# Interface review of a minibinder against a PEP-CTERM protein

The target is the PEP-CTERM protein-sorting domain-containing protein from Roseibacillus persicicus.

Target sequence: MKFNNIHKVRSLSMRTSLFLAVCSVAGTNMGEGALVSVGGDSLTSSTTVANSVTFDLDGDTNNDLLLAFFGQGNLIGRGLGTASFAGALDAGNFIVTAYDASSGFTIGPATTFGGNDSGTPSFGDFATESSPLGEWAGGEDAYFGFVFQIAGEDHYGYGRLAYNPTETPDTSSLNVSELVYESTPGTAVTVVPEPSAVLLGGLGFFGMLLRRKR

Starting binder sequence: DKEVEYIIFLGKIPGQTDSYTVLLRFKDGTEQKITVIVDKKDLLIILDEKGNIIKDKDLEKEILKVIKQ

The two are predicted to dock like this:
Amino acid sequence: MKFNNIHKVRSLSMRTSLFLAVCSVAGTNMGEGALVSVGGDSLTSSTTVANSVTFDLDGDTNNDLLLAFFGQGNLIGRGLGTASFAGALDAGNFIVTAYDASSGFTIGPATTFGGNDSGTPSFGDFATESSPLGEWAGGEDAYFGFVFQIAGEDHYGYGRLAYNPTETPDTSSLNVSELVYESTPGTAVTVVPEPSAVLLGGLGFFGMLLRRKR
Amino acid sequence: DKEVEYIIFLGKIPGQTDSYTVLLRFKDGTEQKITVIVDKKDLLIILDEKGNIIKDKDLEKEILKVIKQ
């Protein structure tokens, strides 16, 4: 069968919504090397619709990241335009890395990126129904890394994704929070390990023991 | 609303989800480029050039008819 790339449509009315985002963007650069905070979002799965959310990281009215449920068990990310996710290839699939703040991590020039919409593959897997399952498979609350360009220069960032799969159709969910990027081009972002509860407790006791003598 | 006259497929990136670059030509002579992402269960996401989601069930149906030929 020959593929015809031009298709005449007899009757199709498409709603044209001119979304004039009046950018009252409160995204101010908080000085050199500051992290810029981006609003998060939430999403519920569907077995009949590919539910998705997008993120405009730098407020330029071009969306940079897409997260989507394709059915109950498939959660993907797609870098739009210049954006890509931190991760690695596994058997021809790009697997998005799940970073843990307790161990610390860096997203920067040495990080491997993929899942850009012009790449192969053109998306990254957070969770899938078959191997390789992805690092959020079965439920996970972890950080993902990304890179995108502002004025042709790389900016690195991360976001927190909490994925809660369920056995009940159309009730799996995700939440994205702590979505940030580095305002200085080429500068890596680093999340340092959090001190253990024992260490914080020890510092608190030590601080109390340092009361002034009078 | 605009009336779509032609749906023109410009390219395809295959995979677990297929990604199509599509040009819509309207009867008023204007054009709009979109990206169509389709899974193996025929669930679609349609994005405009800025990455905004286009939610239009009639457009999805027409695009699926062509893809499934």

Every structure and outcome here comes from computation, not from an assay.

## Binder strand 4 and the loop that follows

The L44I design is predicted to bind more strongly than the starting binder. On strand 4, the binder's Leu44 only grazes target Ala50, while isoleucine grazes both Ala50 and Phe70. Such faint contacts explain little, though a beta-branched side chain may suit the strand better. This becomes the working design.

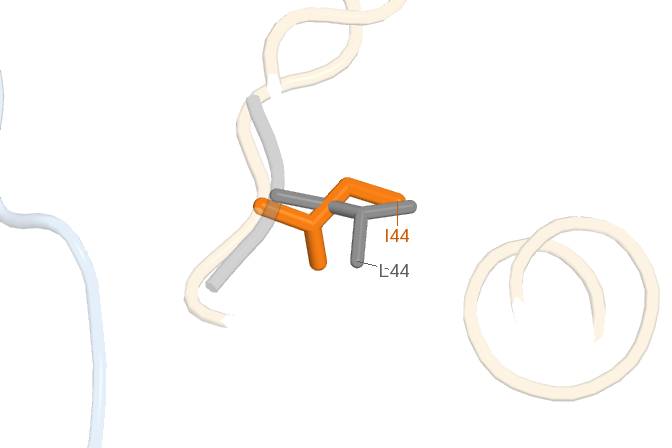
L44I, with the old side chain gray and the new one orange; target residues, blue in close-ups, are too distant to appear here. The close-ups each come from a single predicted structure, whose polar contacts are dashed; the text follows the consensus of the predictions, so the two can differ.

With L43F, predicted affinity falls below that of the working design. The binder's Leu43, also on strand 4, rests against target Thr47, Thr48, Val49, Ala50 and Phe70. Phenylalanine keeps these neighbours and adds target Gly71, while binder Thr17 picks up target Phe123. The added contacts bring no benefit, perhaps because a rigid ring fits these loops less comfortably. Leu43 stays.

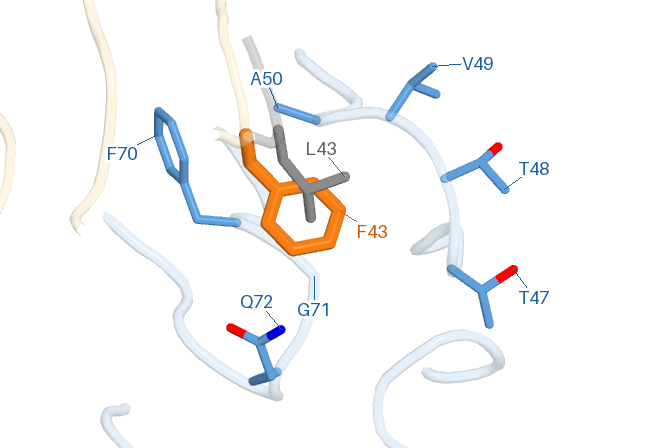
L43F beside target Thr47 to Ala50 and Phe70 to Gln72.

The I45Y design shows greatly reduced binding in the prediction. The binder's Ile45 makes hydrophobic contact from strand 4 with target Ala50 and Phe70. With tyrosine, the binder cannot be placed reliably, so there are no new contacts to compare. The long, hydroxyl-tipped ring is plausibly too large for this spot, and Ile45 is kept.

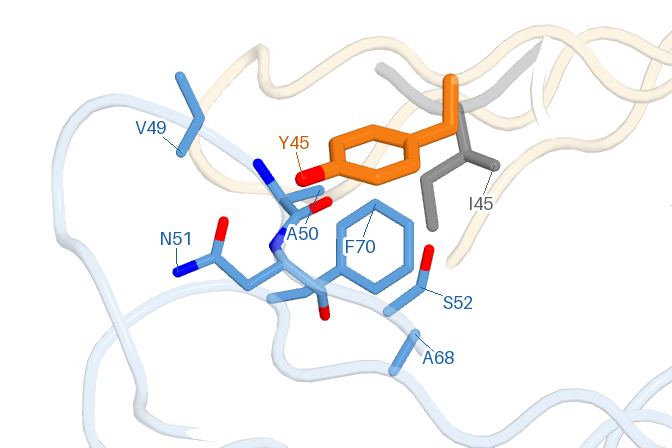
I45Y laid onto the working design's pose, near target Val49 to Ser52, Ala68 and Phe70.

Under G51Q, computed affinity for the target drops sharply. The binder's Gly51 sits in the loop after strand 4, where its backbone hydrogen-bonds to target Asn63. The glutamine design yields no trustworthy complex. The loop may need a backbone shape that glycine adopts easily, or lack room for a side chain. Gly51 remains.

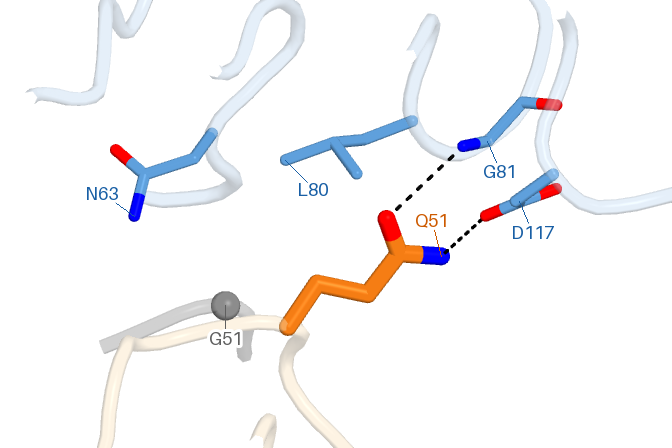
G51Q with target Asn63, Leu80, Gly81 and Asp117.

## The binder's helix and strands 1 and 4

The E62F design is expected to bind less strongly. On the binder's helix, Glu62 lies against target Leu12, and phenylalanine reaches Val9 as well. Elsewhere, binder Gln16 and Thr17 meet target Phe123, while binder Glu3 leaves target Ser13. A charged residue may suit this position better if it is partly exposed to solvent. The mutation is dropped.

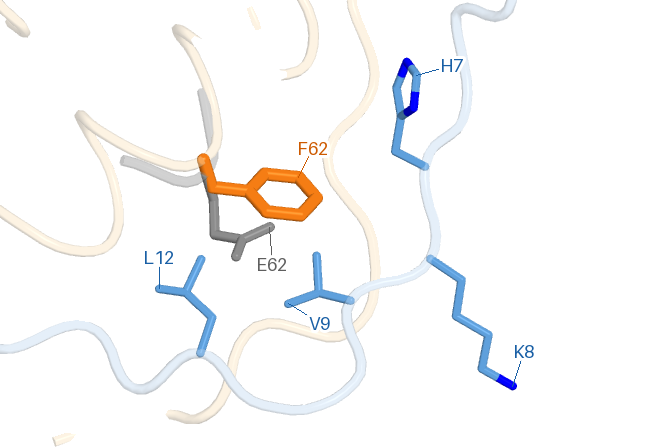
E62F alongside target His7, Lys8, Val9 and Leu12.

For I7F, modelled affinity is lower than in the working design. The binder's Ile7, on strand 1, pairs backbone to backbone with target His7 and leans on Val9. Phenylalanine does both and also presses against His7. Other contacts shift: binder Phe9 gains a backbone hydrogen bond with target Asn4, for example, but binder Asp56 loses its bond to the backbone of target Arg15. The ring may disturb how this whole target segment sits, and Ile7 stays.

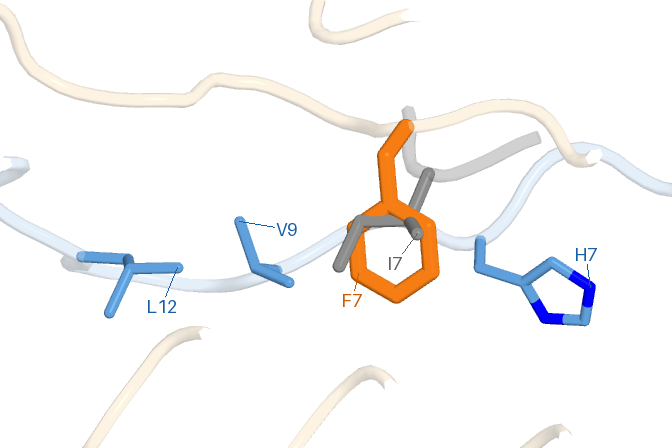
I7F next to target His7, Val9 and Leu12.

The L47Q design shows much weaker predicted binding. The binder's Leu47, on strand 4, only brushes target Leu66 and Leu80, yet glutamine leaves the binder without a dependable placement. A polar amide may be costly among these leucines, or Leu47 may support the binder's own fold. The working design keeps leucine.

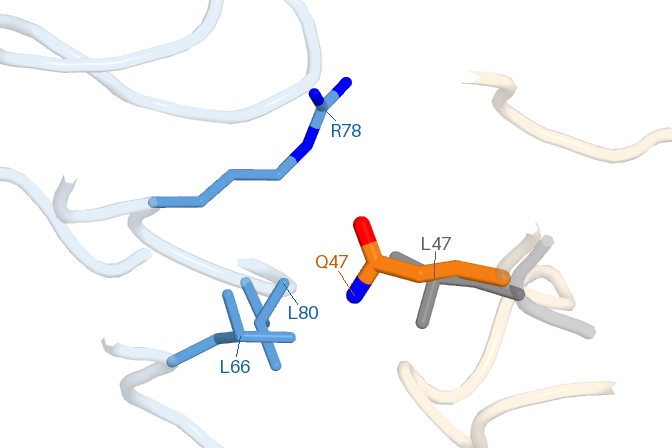
L47Q with target Leu66, Arg78 and Leu80.

Under V66A, predicted affinity holds steady. The binder's Val66 touches target His7 from the helix, and the smaller alanine still does. Binder Gln69 also reaches His7, while binder Val4 and Glu62 gain target Met14 and Val9, respectively. These additions may offset the lost bulk, or valine may contribute little. The mutation is not carried forward.

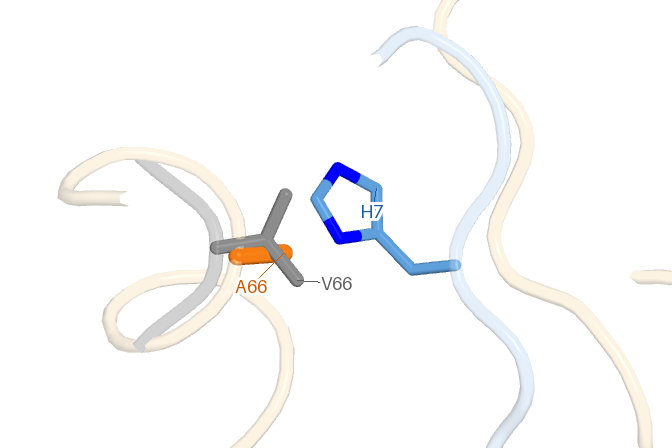
V66A beside target His7.

The L47F design is predicted to bind far less strongly. Light contact between binder Leu47 and target Leu66 and Leu80 gives way to a complex too uncertain to interpret. Since both glutamine and phenylalanine fare badly, the position seems to need leucine's size and shape as well as its hydrophobicity. Leu47 is retained.

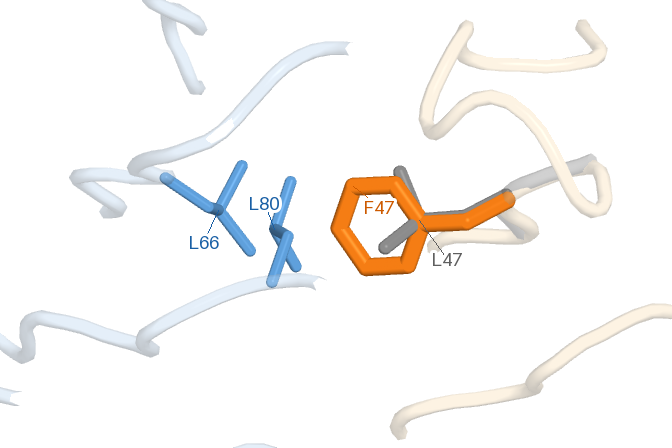
L47F laid onto the working design's pose, with target Leu66 and Leu80.

With V66Y, computed affinity improves on the working design. Like valine, the binder's new tyrosine lies against target His7, while binder Asp56 loses contact with target Met14. Alanine and valine perform alike here, so the gain may come from the broader face that an aromatic ring offers the histidine. V66Y joins L44I in the working design.

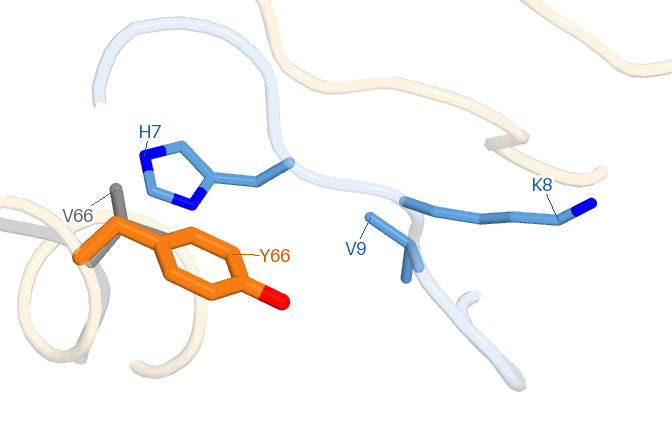
V66Y near target His7, Lys8 and Val9.

## Binder strand 3 and the contact loops

The T35W design shows greatly reduced modelled binding. The binder's Thr35, on strand 3, is just within reach of target Arg78, and tryptophan makes no more of that contact. The contacts do not explain the loss, although replacing a small, strand-favoring residue with a bulky one could strain the sheet. Thr35 stays.

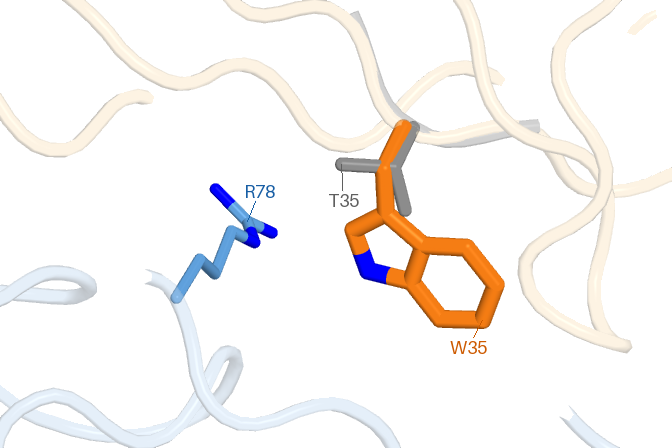
T35W next to target Arg78.

Under G51T, expected affinity falls steeply. Where the backbone of binder Gly51 bonds to target Asn63, threonine gives no reliable arrangement of the two chains. A short, branched side chain thus fares badly, as the longer glutamine does, which suggests that this loop depends on glycine's flexibility or small size. The mutation is set aside.

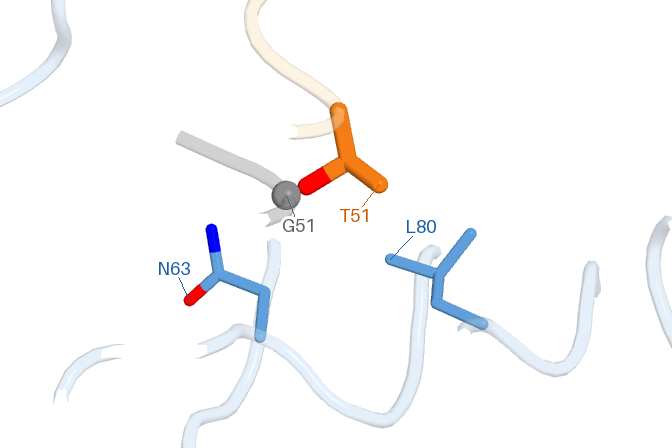
G51T with target Asn63 and Leu80.

The I54L design is predicted to bind about as strongly as the working design. The binder's Ile54, in the loop after strand 4, sits against target Met14, which leucine only skims. The looser contact may matter little because other binder residues, including Leu24 and Phe26, also meet that methionine. Ile54 is kept.

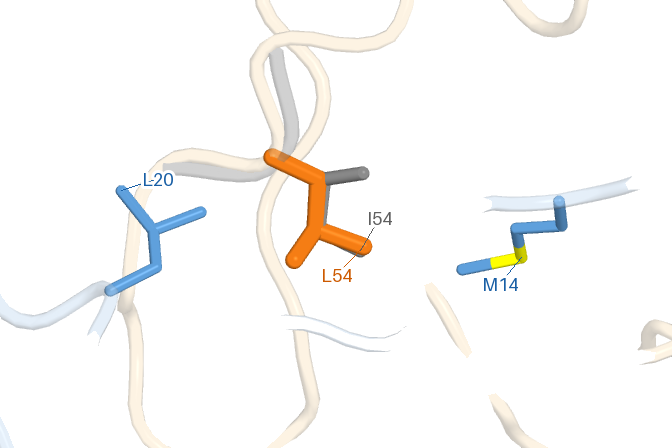
I54L beside target Met14 and Leu20.

For I53V, predicted affinity rises above that of the working design. In the same loop, binder Ile53 presses on target Ser52 and Thr54. Valine, shorter by a carbon, touches them and target Phe19 only lightly. A smaller hydrophobic group may sit more easily against these polar strand residues. The working design takes up I53V.

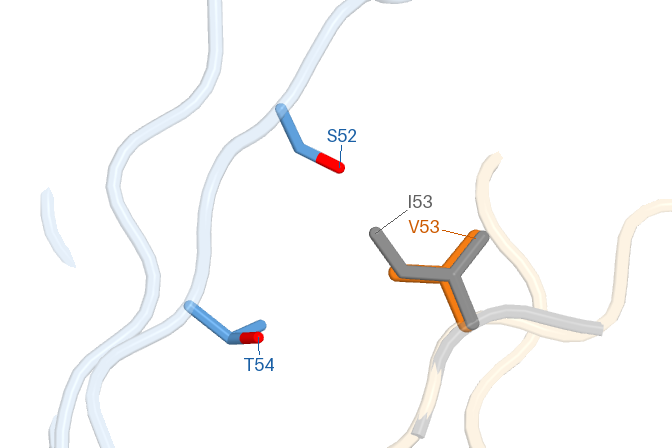
I53V with target Ser52 and Thr54.

The I37Y design shows much poorer computed binding. From strand 3, binder Ile37 rests on target Phe70 and Arg78. Tyrosine keeps Arg78 and hydrogen-bonds to target Asp117, but gives up Phe70. Binder Leu47 gains contact with target Leu80, while binder Ile13 loses target Ser122. The new hydrogen bond apparently cannot repay the lost hydrophobic packing, and Ile37 remains.

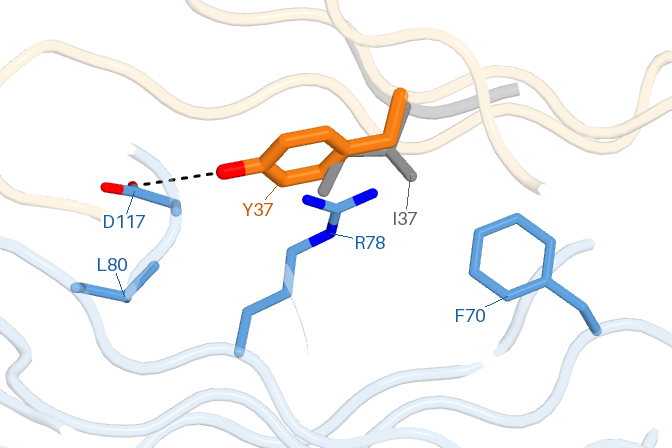
I37Y among target Phe70, Arg78, Leu80 and Asp117.

Under E3Q, modelled affinity is essentially unchanged. Glu3, in the binder's N-terminal loop, lies against target Ser13, and glutamine keeps that contact while adding a hydrogen bond to it. Such a bond may be worth little where water can compete for both partners. The working design keeps Glu3.

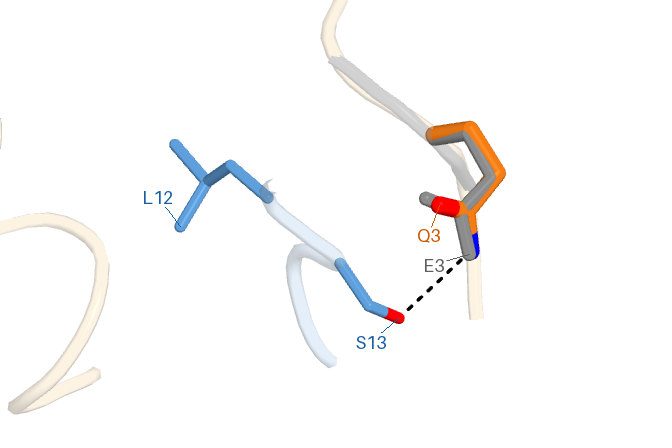
E3Q near target Leu12 and Ser13.

## The interface as a whole

The best design carries L44I, I53V and V66Y. It is predicted to bind far better than the starting binder, and its interface is modelled with confidence.

Final binder sequence: DKEVEYIIFLGKIPGQTDSYTVLLRFKDGTEQKITVIVDKKDLIIILDEKGNVIKDKDLEKEILKYIKQ

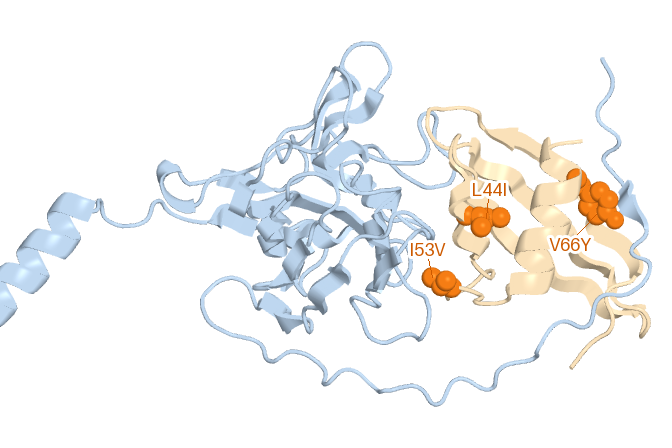
The final complex, with the target pale blue, the binder pale orange and the side chains from L44I, I53V and V66Y as orange spheres.

The predictions favor a binder that pairs its backbone with the target's Asn5 to Met14 segment, here through binder Lys2, Val4, Glu5, Ile7 and Phe9. Along that segment, they prefer tyrosine at binder position 66, against target His7, but isoleucine at 7 and glutamate at 62 over phenylalanine. Hydrophobic binder residues at 24, 26, 54 and 59 gather around target Met14, and conservative mutations at 3 and 54 make little difference.

Around target Phe70, the predictions favor aliphatic side chains: binder Ile37, Leu43 and Ile45, supported by a beta-branched Ile44. Further along, they favor binder Leu47 against target Leu66, Gly51 beside target Asn63, and a compact valine at binder position 53.

The changes to avoid, by these predictions, are the large aromatic substitutions at binder positions 35, 37, 43, 45 and 47, a polar amide at 47, and a side chain at 51. On strands 3 and 4, modest side chains that fit the available space are expected to serve better than larger ones, even when those reach additional target residues.